The target was the protein component of ribonuclease P from Ignatzschineria.

Target sequence: MDSFRFERTKRLLTAKDYQIVFASNQSFKDRDFLILVRKQLSSEHIEISSDITLGVPRLGLAVSKKNFKRAVDRNLIKRVIRESFRLHQQDLVGLDIVVMSRSTTNVKDSNRLHQSLTRHWAQIIKATKE

Starting minibinder: DEAARLFDEFADRVVRNDPTPASRRVMFAFHQAVHMGPFTPEVLEVVRENYPYLSPELKEIADRLLEALRREAAAQ

Computed backbone of the complex, before any changes:
């Protein structure tokens, strides 16, 4: 029942983790987000360690300080992303995901941000499960 | 901000039209410079090393983005 919790093992932690996703991915975008998705099993060694659980989805956040100078705005965007990821994580097994804010991200409308992410998860699931 | 807007433009071109190893390495370098940390000599070297392999359109955007990042660094 605790599979919806956002844990350290569900995070991209290092610059190398991000670099790997940027180097080879499928991308999904709208005016609010750019999302990069990489299958953990595609072309890389399966990493099995105490810090990395095979198949557990991992999320990295890239919310721009330059676009959103107020910390409260950045934290709101991050919270929306983390909440949406947590709610959909069972459908995202085996994926490493980077979610990036854009200059056009509408921080004043969290419902729109949630709707955008929900559409993207559906697109991602279709693209990676088929 | 001009640097962040130019990064969005660069990233859109890469993901839509020009997803090569070189363009993706430069995209990551700019992402680090714009969103994650300071504009460093290491970032500049990645851009310089991969620049010859970028399309003309990406080269133009990269030039403007480097200029914007240099102006921001000088203003600090």
């Amino acid at each position: 029942m605790d599979s919806f919790r956002f844990e350290r093992t569900k995070r991209l932690l290092t610059a190398k983790d991000y670099q790997i996703v940027f180097a080879s991915n499928q991308s999904f975008k709208d005016r609010d987000f750019l999302i990069l998705v990489r299958k953990q099993l595609s072309s890389e060694h399966i990493e099995i360690s105490s810090d990395i659980t095979l198949g557990v989805p991992r999320l990295g956040l890239a919310v721009s300080k330059k676009n959103f100078k107020r910390a409260v705005d950045r934290n709101l965007i991050k919270r929306v992303i983390r909440e949406s990821f947590r709610l959909h994580q069972q459908d995202l097994v085996g994926l490493d995901i980077v979610v990036m804010s854009r200059s056009t991200t509408n921080v004043k409308d969290s419902n729109r941000l949630h709707q955008s992410l929900t559409r993207h998860w559906a697109q991602i699931i279709k693209a990676t499960k088929e | 901000d001009e640097a962040a807007r130019l990064f969005d433009e660069f990233a859109d071109r890469v993901v839509r039209n020009d997803p090569t190893p070189a363009s993706r390495r430069v995209m990551f370098a700019f992402h680090q410079a714009v969103h994650m940390g300071p504009f460093t000599p290491e970032v500049l070297e990645v851009v310089r090393e991969n620049y010859p392999y970028l399309s003309p359109e990406l080269k133009e955007i990269a030039d403007r983005l480097l200029e914007a990042l240099r102006r921001e660094a000088a203003a600090q």

Every structure and binding effect here was computed, not measured.

## Design 1: F7I

The F7I variant of the binder was predicted to lose a great deal of affinity. In our first parent, the starting design, F7 on helix 1 rested against the target's M100. Isoleucine is also hydrophobic, but may have lacked the ring's reach. The variant could not be placed reliably on the target, and F7 stayed.

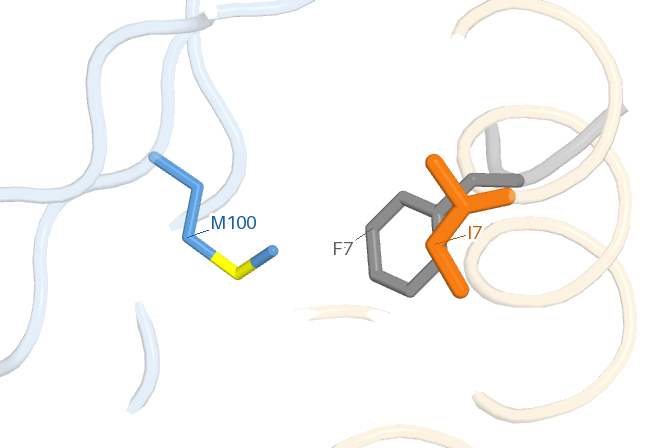
F7I beside target M100, with the old side chain gray, the new one orange and target residues blue. In every panel, a dashed line is a polar contact in that particular model; only those that persist from model to model count as bonds in the text.

## Design 2: D8T

The computed effect of D8T on binding was a large reduction from the parent. D8, on helix 1, lay against the target's R102 and hydrogen-bonded to the backbone and side chain of its S103. Threonine's contacts were uncertain, but a neutral, branched residue probably replaced that carboxylate poorly. The swap was dropped.

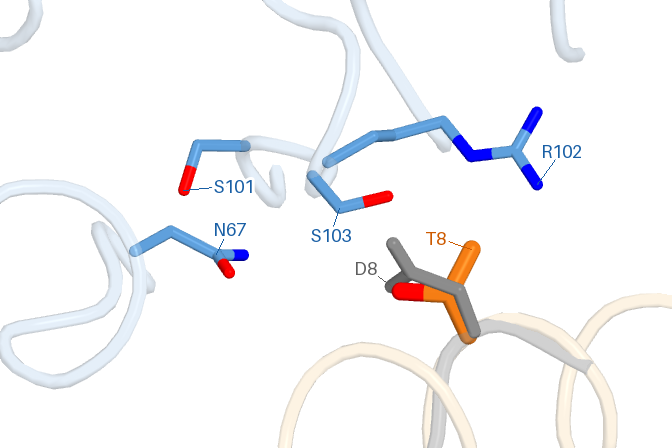
D8T laid onto the parent's pose, with target N67, S101, R102 and S103.

## Design 3: D12Y and F28S

With D12Y and F28S, the binder was predicted to bind far less tightly than the parent. D12 on helix 1 had formed a salt bridge with target R102, while F28 on helix 2 had nestled against target Y18, Q19 and F22. No dependable complex emerged, and either loss could have been responsible. Neither swap was kept.

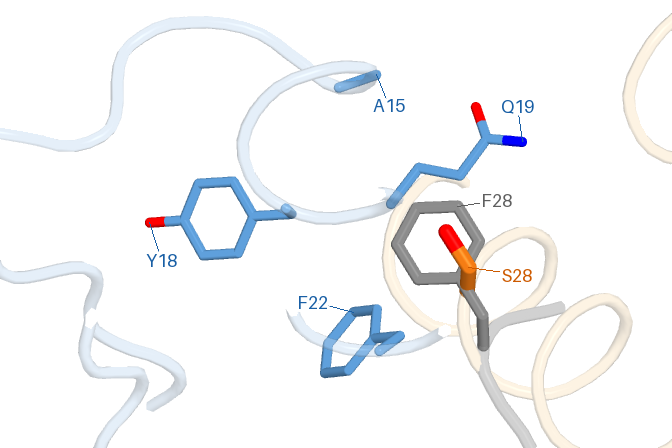
F28S with target A15, Y18, Q19 and F22.

## Design 4: F28K

Once the binder acquired F28K, the modelled complex was much less stable than the parent's. This time position 28 changed alone. Lysine's placement was unresolved, but a flexible, charged chain presumably could not cover the target's Y18 and F22 as a ring had. F28 remained.

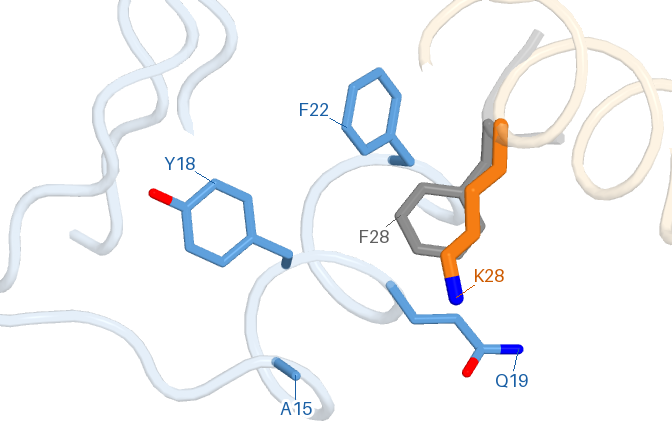
F28K with target A15, Y18, Q19 and F22.

## Design 5: D8L and R16K

Relative to the parent, D8L with R16K weakened the predicted association. Both sat on helix 1. Leucine's side chain could not supply D8's hydrogen bonds to target S103, and lysine preserved a positive charge where R16 had neared target K29. Without a trustworthy structure or separate swaps, the cause stayed open, and both were discarded.

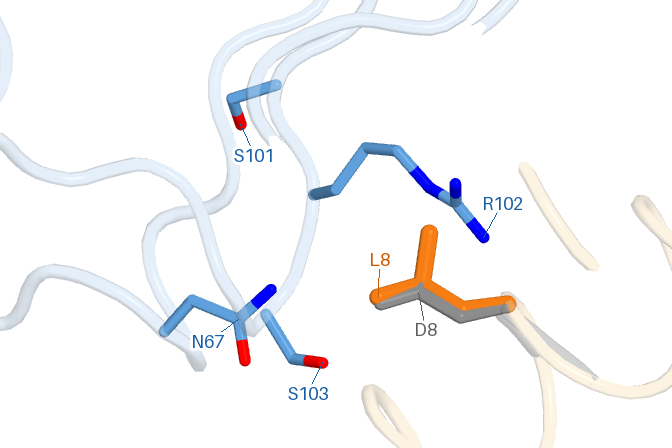
D8L laid onto the parent's pose, near target R102 and S103.

## Design 6: D12Q and F28N

After D12Q and F28N, computed binding was far worse than the parent's. Glutamine removed the charge that had paired with target R102, and asparagine replaced the ring facing target Y18 and F22 with a small polar group. Both plausibly hurt, although the variant's binding geometry was unclear. The parent stood.

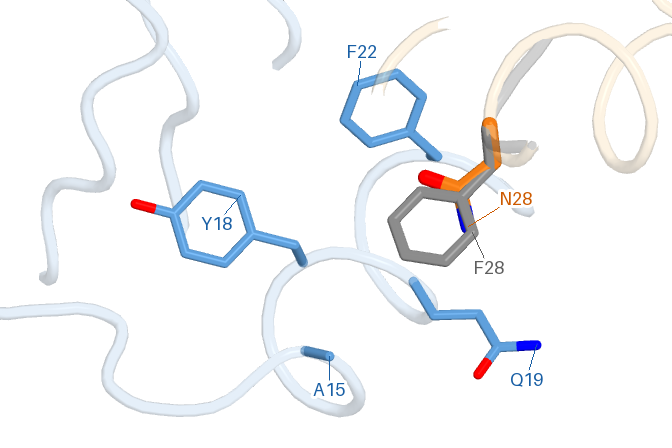
F28N laid onto the parent's pose, with target Y18, Q19 and F22.

## Design 7: V15L and R48K

The variant carrying V15L and R48K was predicted to keep roughly the parent's affinity. On helix 1, leucine still touched target S27 and L34 but traded K29 for L36. Position 48, on helix 3, had no lasting target contact either way. Elsewhere, binder R24 gained a hydrogen bond to target F22's backbone, while binder H31 left target A62. These exchanges apparently balanced, and neither swap was adopted.

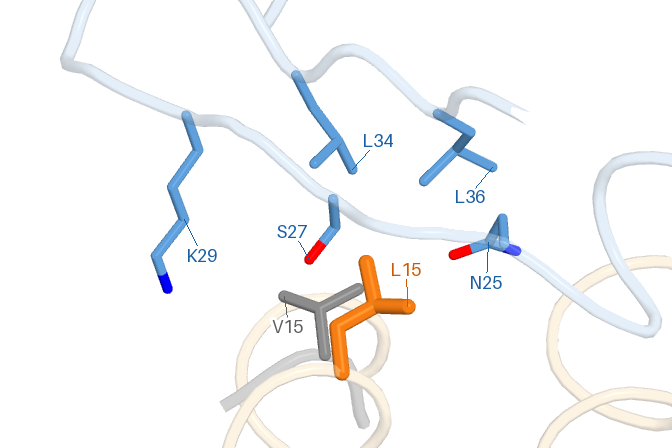
V15L with target S27, K29, L34 and L36.

## Design 8: R24L

Judged against the parent, the effect of R24L was a steep fall in predicted binding. R24, on helix 2, had only grazed the target's F22, A23 and N25, and the variant settled into no convincing arrangement. Those contacts did not explain so large a loss. Arginine was retained.

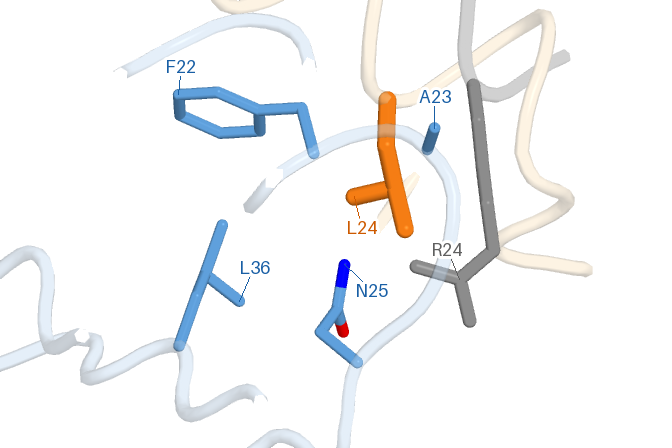
R24L with target F22, A23, N25 and L36.

## Design 9: H35Y

The H35Y variant was predicted to bind much more tightly than the parent. Histidine, on helix 2, had touched and hydrogen-bonded to target S64. Tyrosine lay across target A62, V63, S64 and M100 and hydrogen-bonded to the backbone of S101. The larger ring with its polar tip seemed to suit this spot, even though binder H31 lost contact with target A62. This design became the parent.

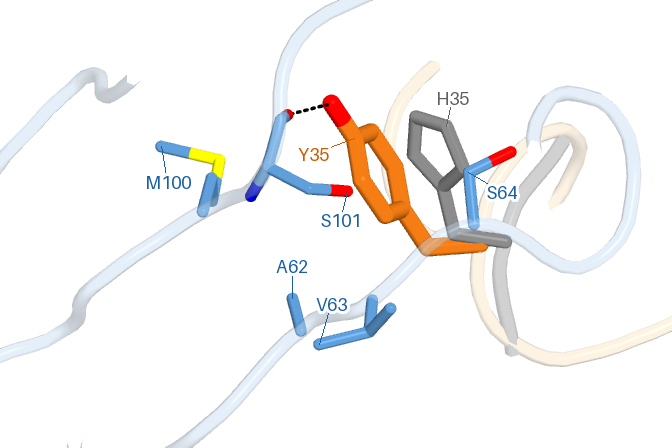
H35Y with target A62, V63, S64, M100 and S101.

## Design 10: Q32W

With Q32W in the binder, the complex was expected to be far less stable than the parent's. Q32, on helix 2, had merely brushed target A15. Perhaps tryptophan was too bulky there, but no reliable structure showed a reason. The swap was set aside.

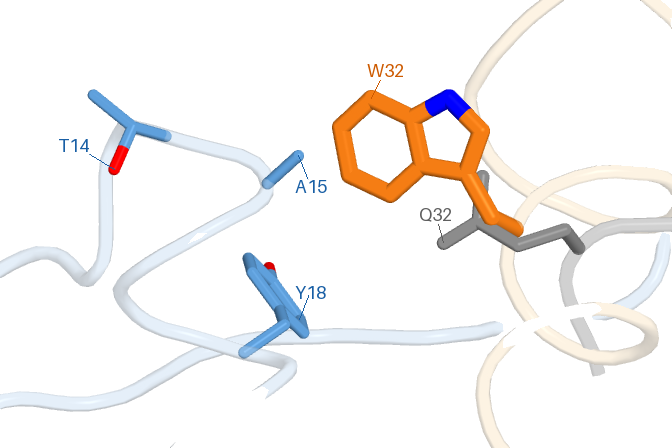
Q32W with target T14, A15 and Y18.

## Design 11: M27F and Y35F

Compared with the parent, M27F and Y35F together weakened the modelled association. On helix 2, F27 kept methionine's contact with target F22 and added L36. F35 still met target A62, V63 and S64, but lost M100 and the hydrogen bond to S101. The missing hydroxyl was a reasonable suspect, though this pair did not isolate it. Neither swap went forward.

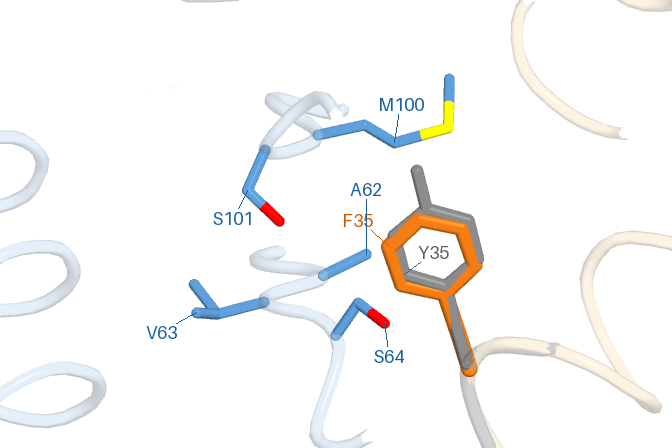
Y35F with target A62, V63, S64, M100 and S101.

## Design 12: H31F

Predicted binding after H31F was better than the parent's. Histidine, on helix 2, had leaned on target F22 and M100. Phenylalanine held those and also reached Y18 and A62. A nonpolar ring probably suited this largely hydrophobic patch better, having no nitrogens to strip of water. H31F joined H35Y in the new parent.

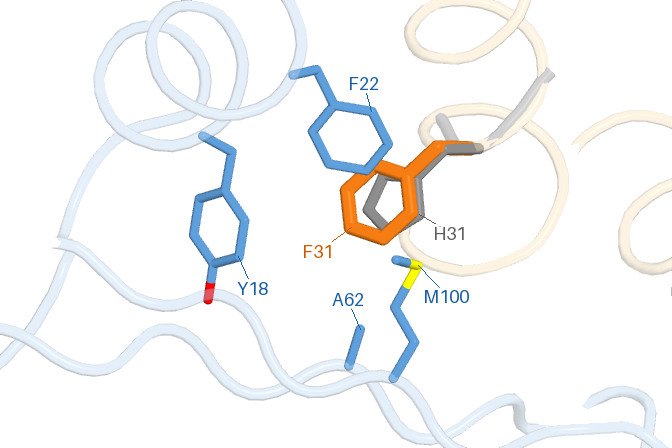
H31F with target Y18, F22, A62 and M100.

## Design 13: F7I and M27F

The variant with F7I and M27F lost predicted affinity against the parent. I7 gave up the contact with target M100 and found no steady replacement. F27 extended from target F22 to L34 and M100, and binder R16 came against target K29. The added contacts apparently did not compensate, which fitted the earlier result for F7I alone. The parent was unchanged.

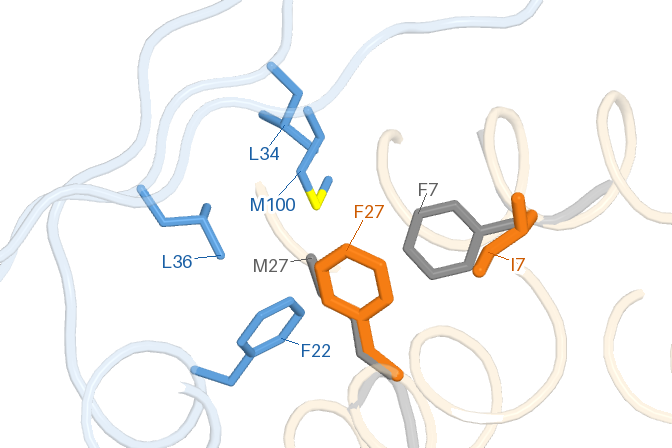
M27F and F7I with target F22, L34, L36 and M100.

## Design 14: D1S and R16D

The computed effect of D1S with R16D was an improvement in binding over the parent. At position 16, a like charge beside target K29 gave way to a salt bridge. S1, in the N-terminal loop, still touched target K66, and gained a backbone-to-backbone hydrogen bond with it and a backbone hydrogen bond to target N67. Binder V34 left target K66 and hydrogen-bonded through its backbone to S64.

The charge reversal offered an appealing explanation, but neither swap was tested alone. Both entered the new parent.

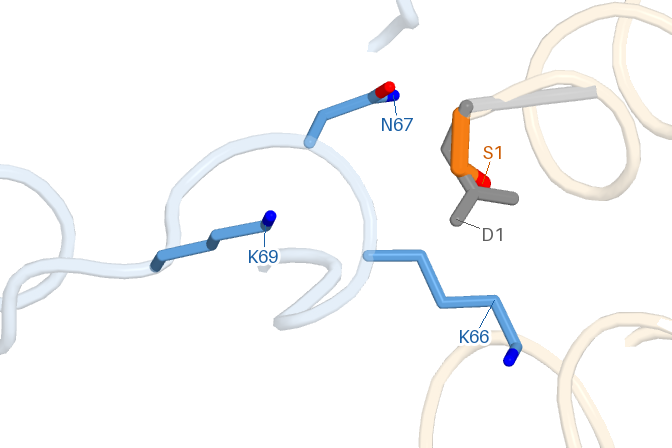
D1S with target K66, N67 and K69.

## Design 15: F31L

The F31L variant was expected to bind less tightly than the parent. Leucine kept target F22 and M100 but lost Y18 and A62, the very residues phenylalanine had added. Among other shifts, binder Y35 slipped off target M100. Hydrophobicity alone therefore seemed insufficient without the ring's breadth, and F31 stayed.

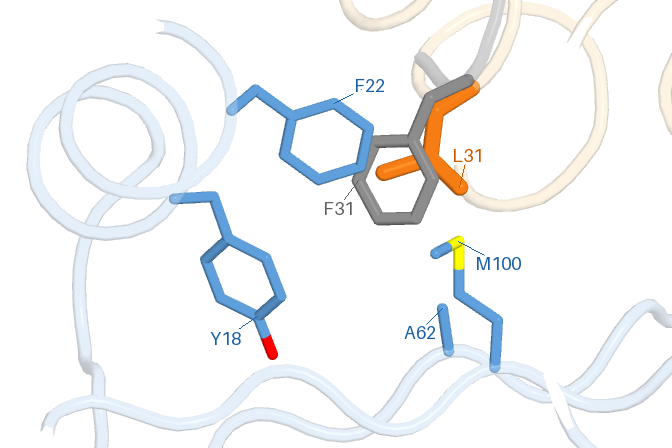
F31L with target Y18, F22, A62 and M100.

## Design 16: M27W and F31Y

When the binder took on M27W and F31Y, the predicted complex was less stable than the parent's. W27 touched target L36 as well as F22, and Y31 kept all of phenylalanine's partners. Binder R24 gained contacts, but binder D8 lost its salt bridge and backbone hydrogen bond to target R102, and binder S1 its backbone pairing with target K66. Extra bulk from either swap may have shifted the binder. Both were dropped.

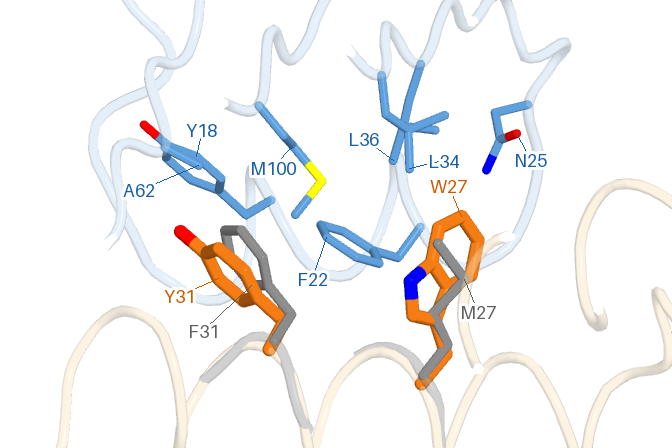
F31Y and M27W with target Y18, F22, L36, A62 and M100.

## Design 17: V34H

Relative to the parent, V34H left the computed association about the same. Valine, on helix 2, had hydrogen-bonded to target S64 through its backbone. Histidine hydrogen-bonded to S64 and pressed against both it and target K66. Binder A4 and A33 gained contacts while binder S1 let go of target K66, suggesting an even trade. Valine remained.

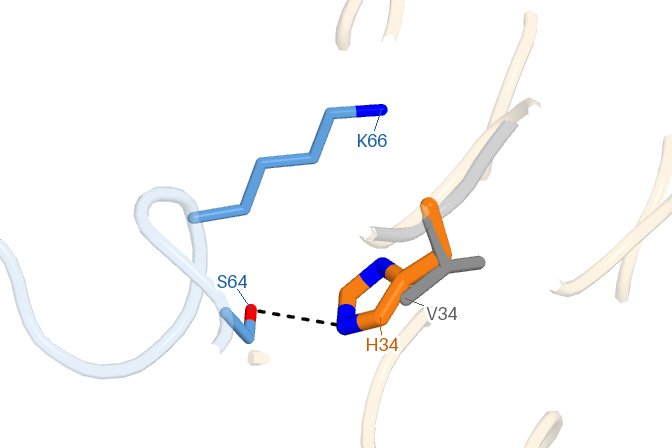
V34H with target S64 and K66.

## Design 18: E72A

After E72A, predicted binding was on par with the parent's. Alanine on helix 4 removed the salt bridge to target K66, and binder S1 lost its backbone pairing with that lysine. Salt bridges can contribute little when water competes for the charges, which may have applied here. The swap was not kept.

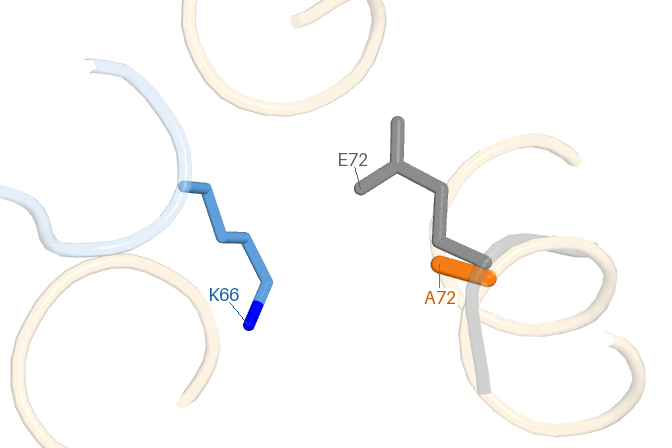
E72A with target K66.

## What the predictions favored

The best design carried D1S, R16D, H31F and H35Y. Its interface was modelled with confidence, and its predicted binding was far better than at the start.

Final sequence: SEAARLFDEFADRVVDNDPTPASRRVMFAFFQAVYMGPFTPEVLEVVRENYPYLSPELKEIADRLLEALRREAAAQ

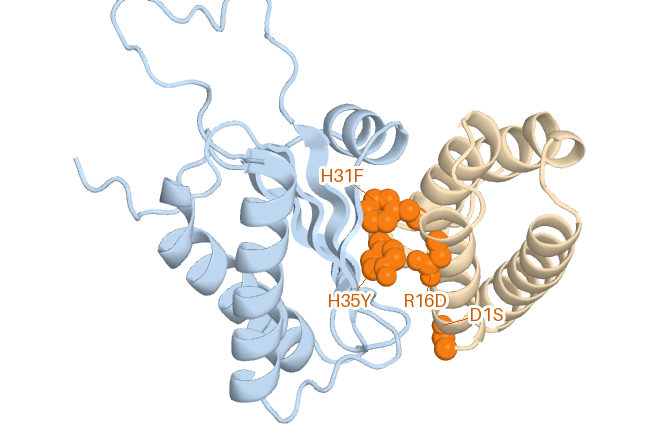
The final complex, with the target pale blue, the binder pale orange and side chains changed from the start as orange spheres.

So what did this target want? The predictions favored an aromatic centre on the binder: F7 against target M100, F28 against target Y18, Q19 and F22, and F31 spanning target Y18, F22, A62 and M100. At binder position 35 they preferred tyrosine, whose hydroxyl could reach the backbone of target S101.

Around that centre, they favored acidic side chains on helix 1, with D8 facing target R102 and S103, and D12 between target K29 and R102. Binder D16 and S1 were supported only as a pair. Binder R24 mattered more than its contacts suggested, whereas positions 15, 34, 48 and 72 tolerated the swaps tried.

The predictions argued against replacing the central rings with nonaromatic side chains, removing D8's carboxylate, or putting tryptophan at binder position 32. Designs with an aromatic in place of M27 also fared worse, though each carried another swap. In those designs, touching more of the target from one position did not make up for what changed elsewhere.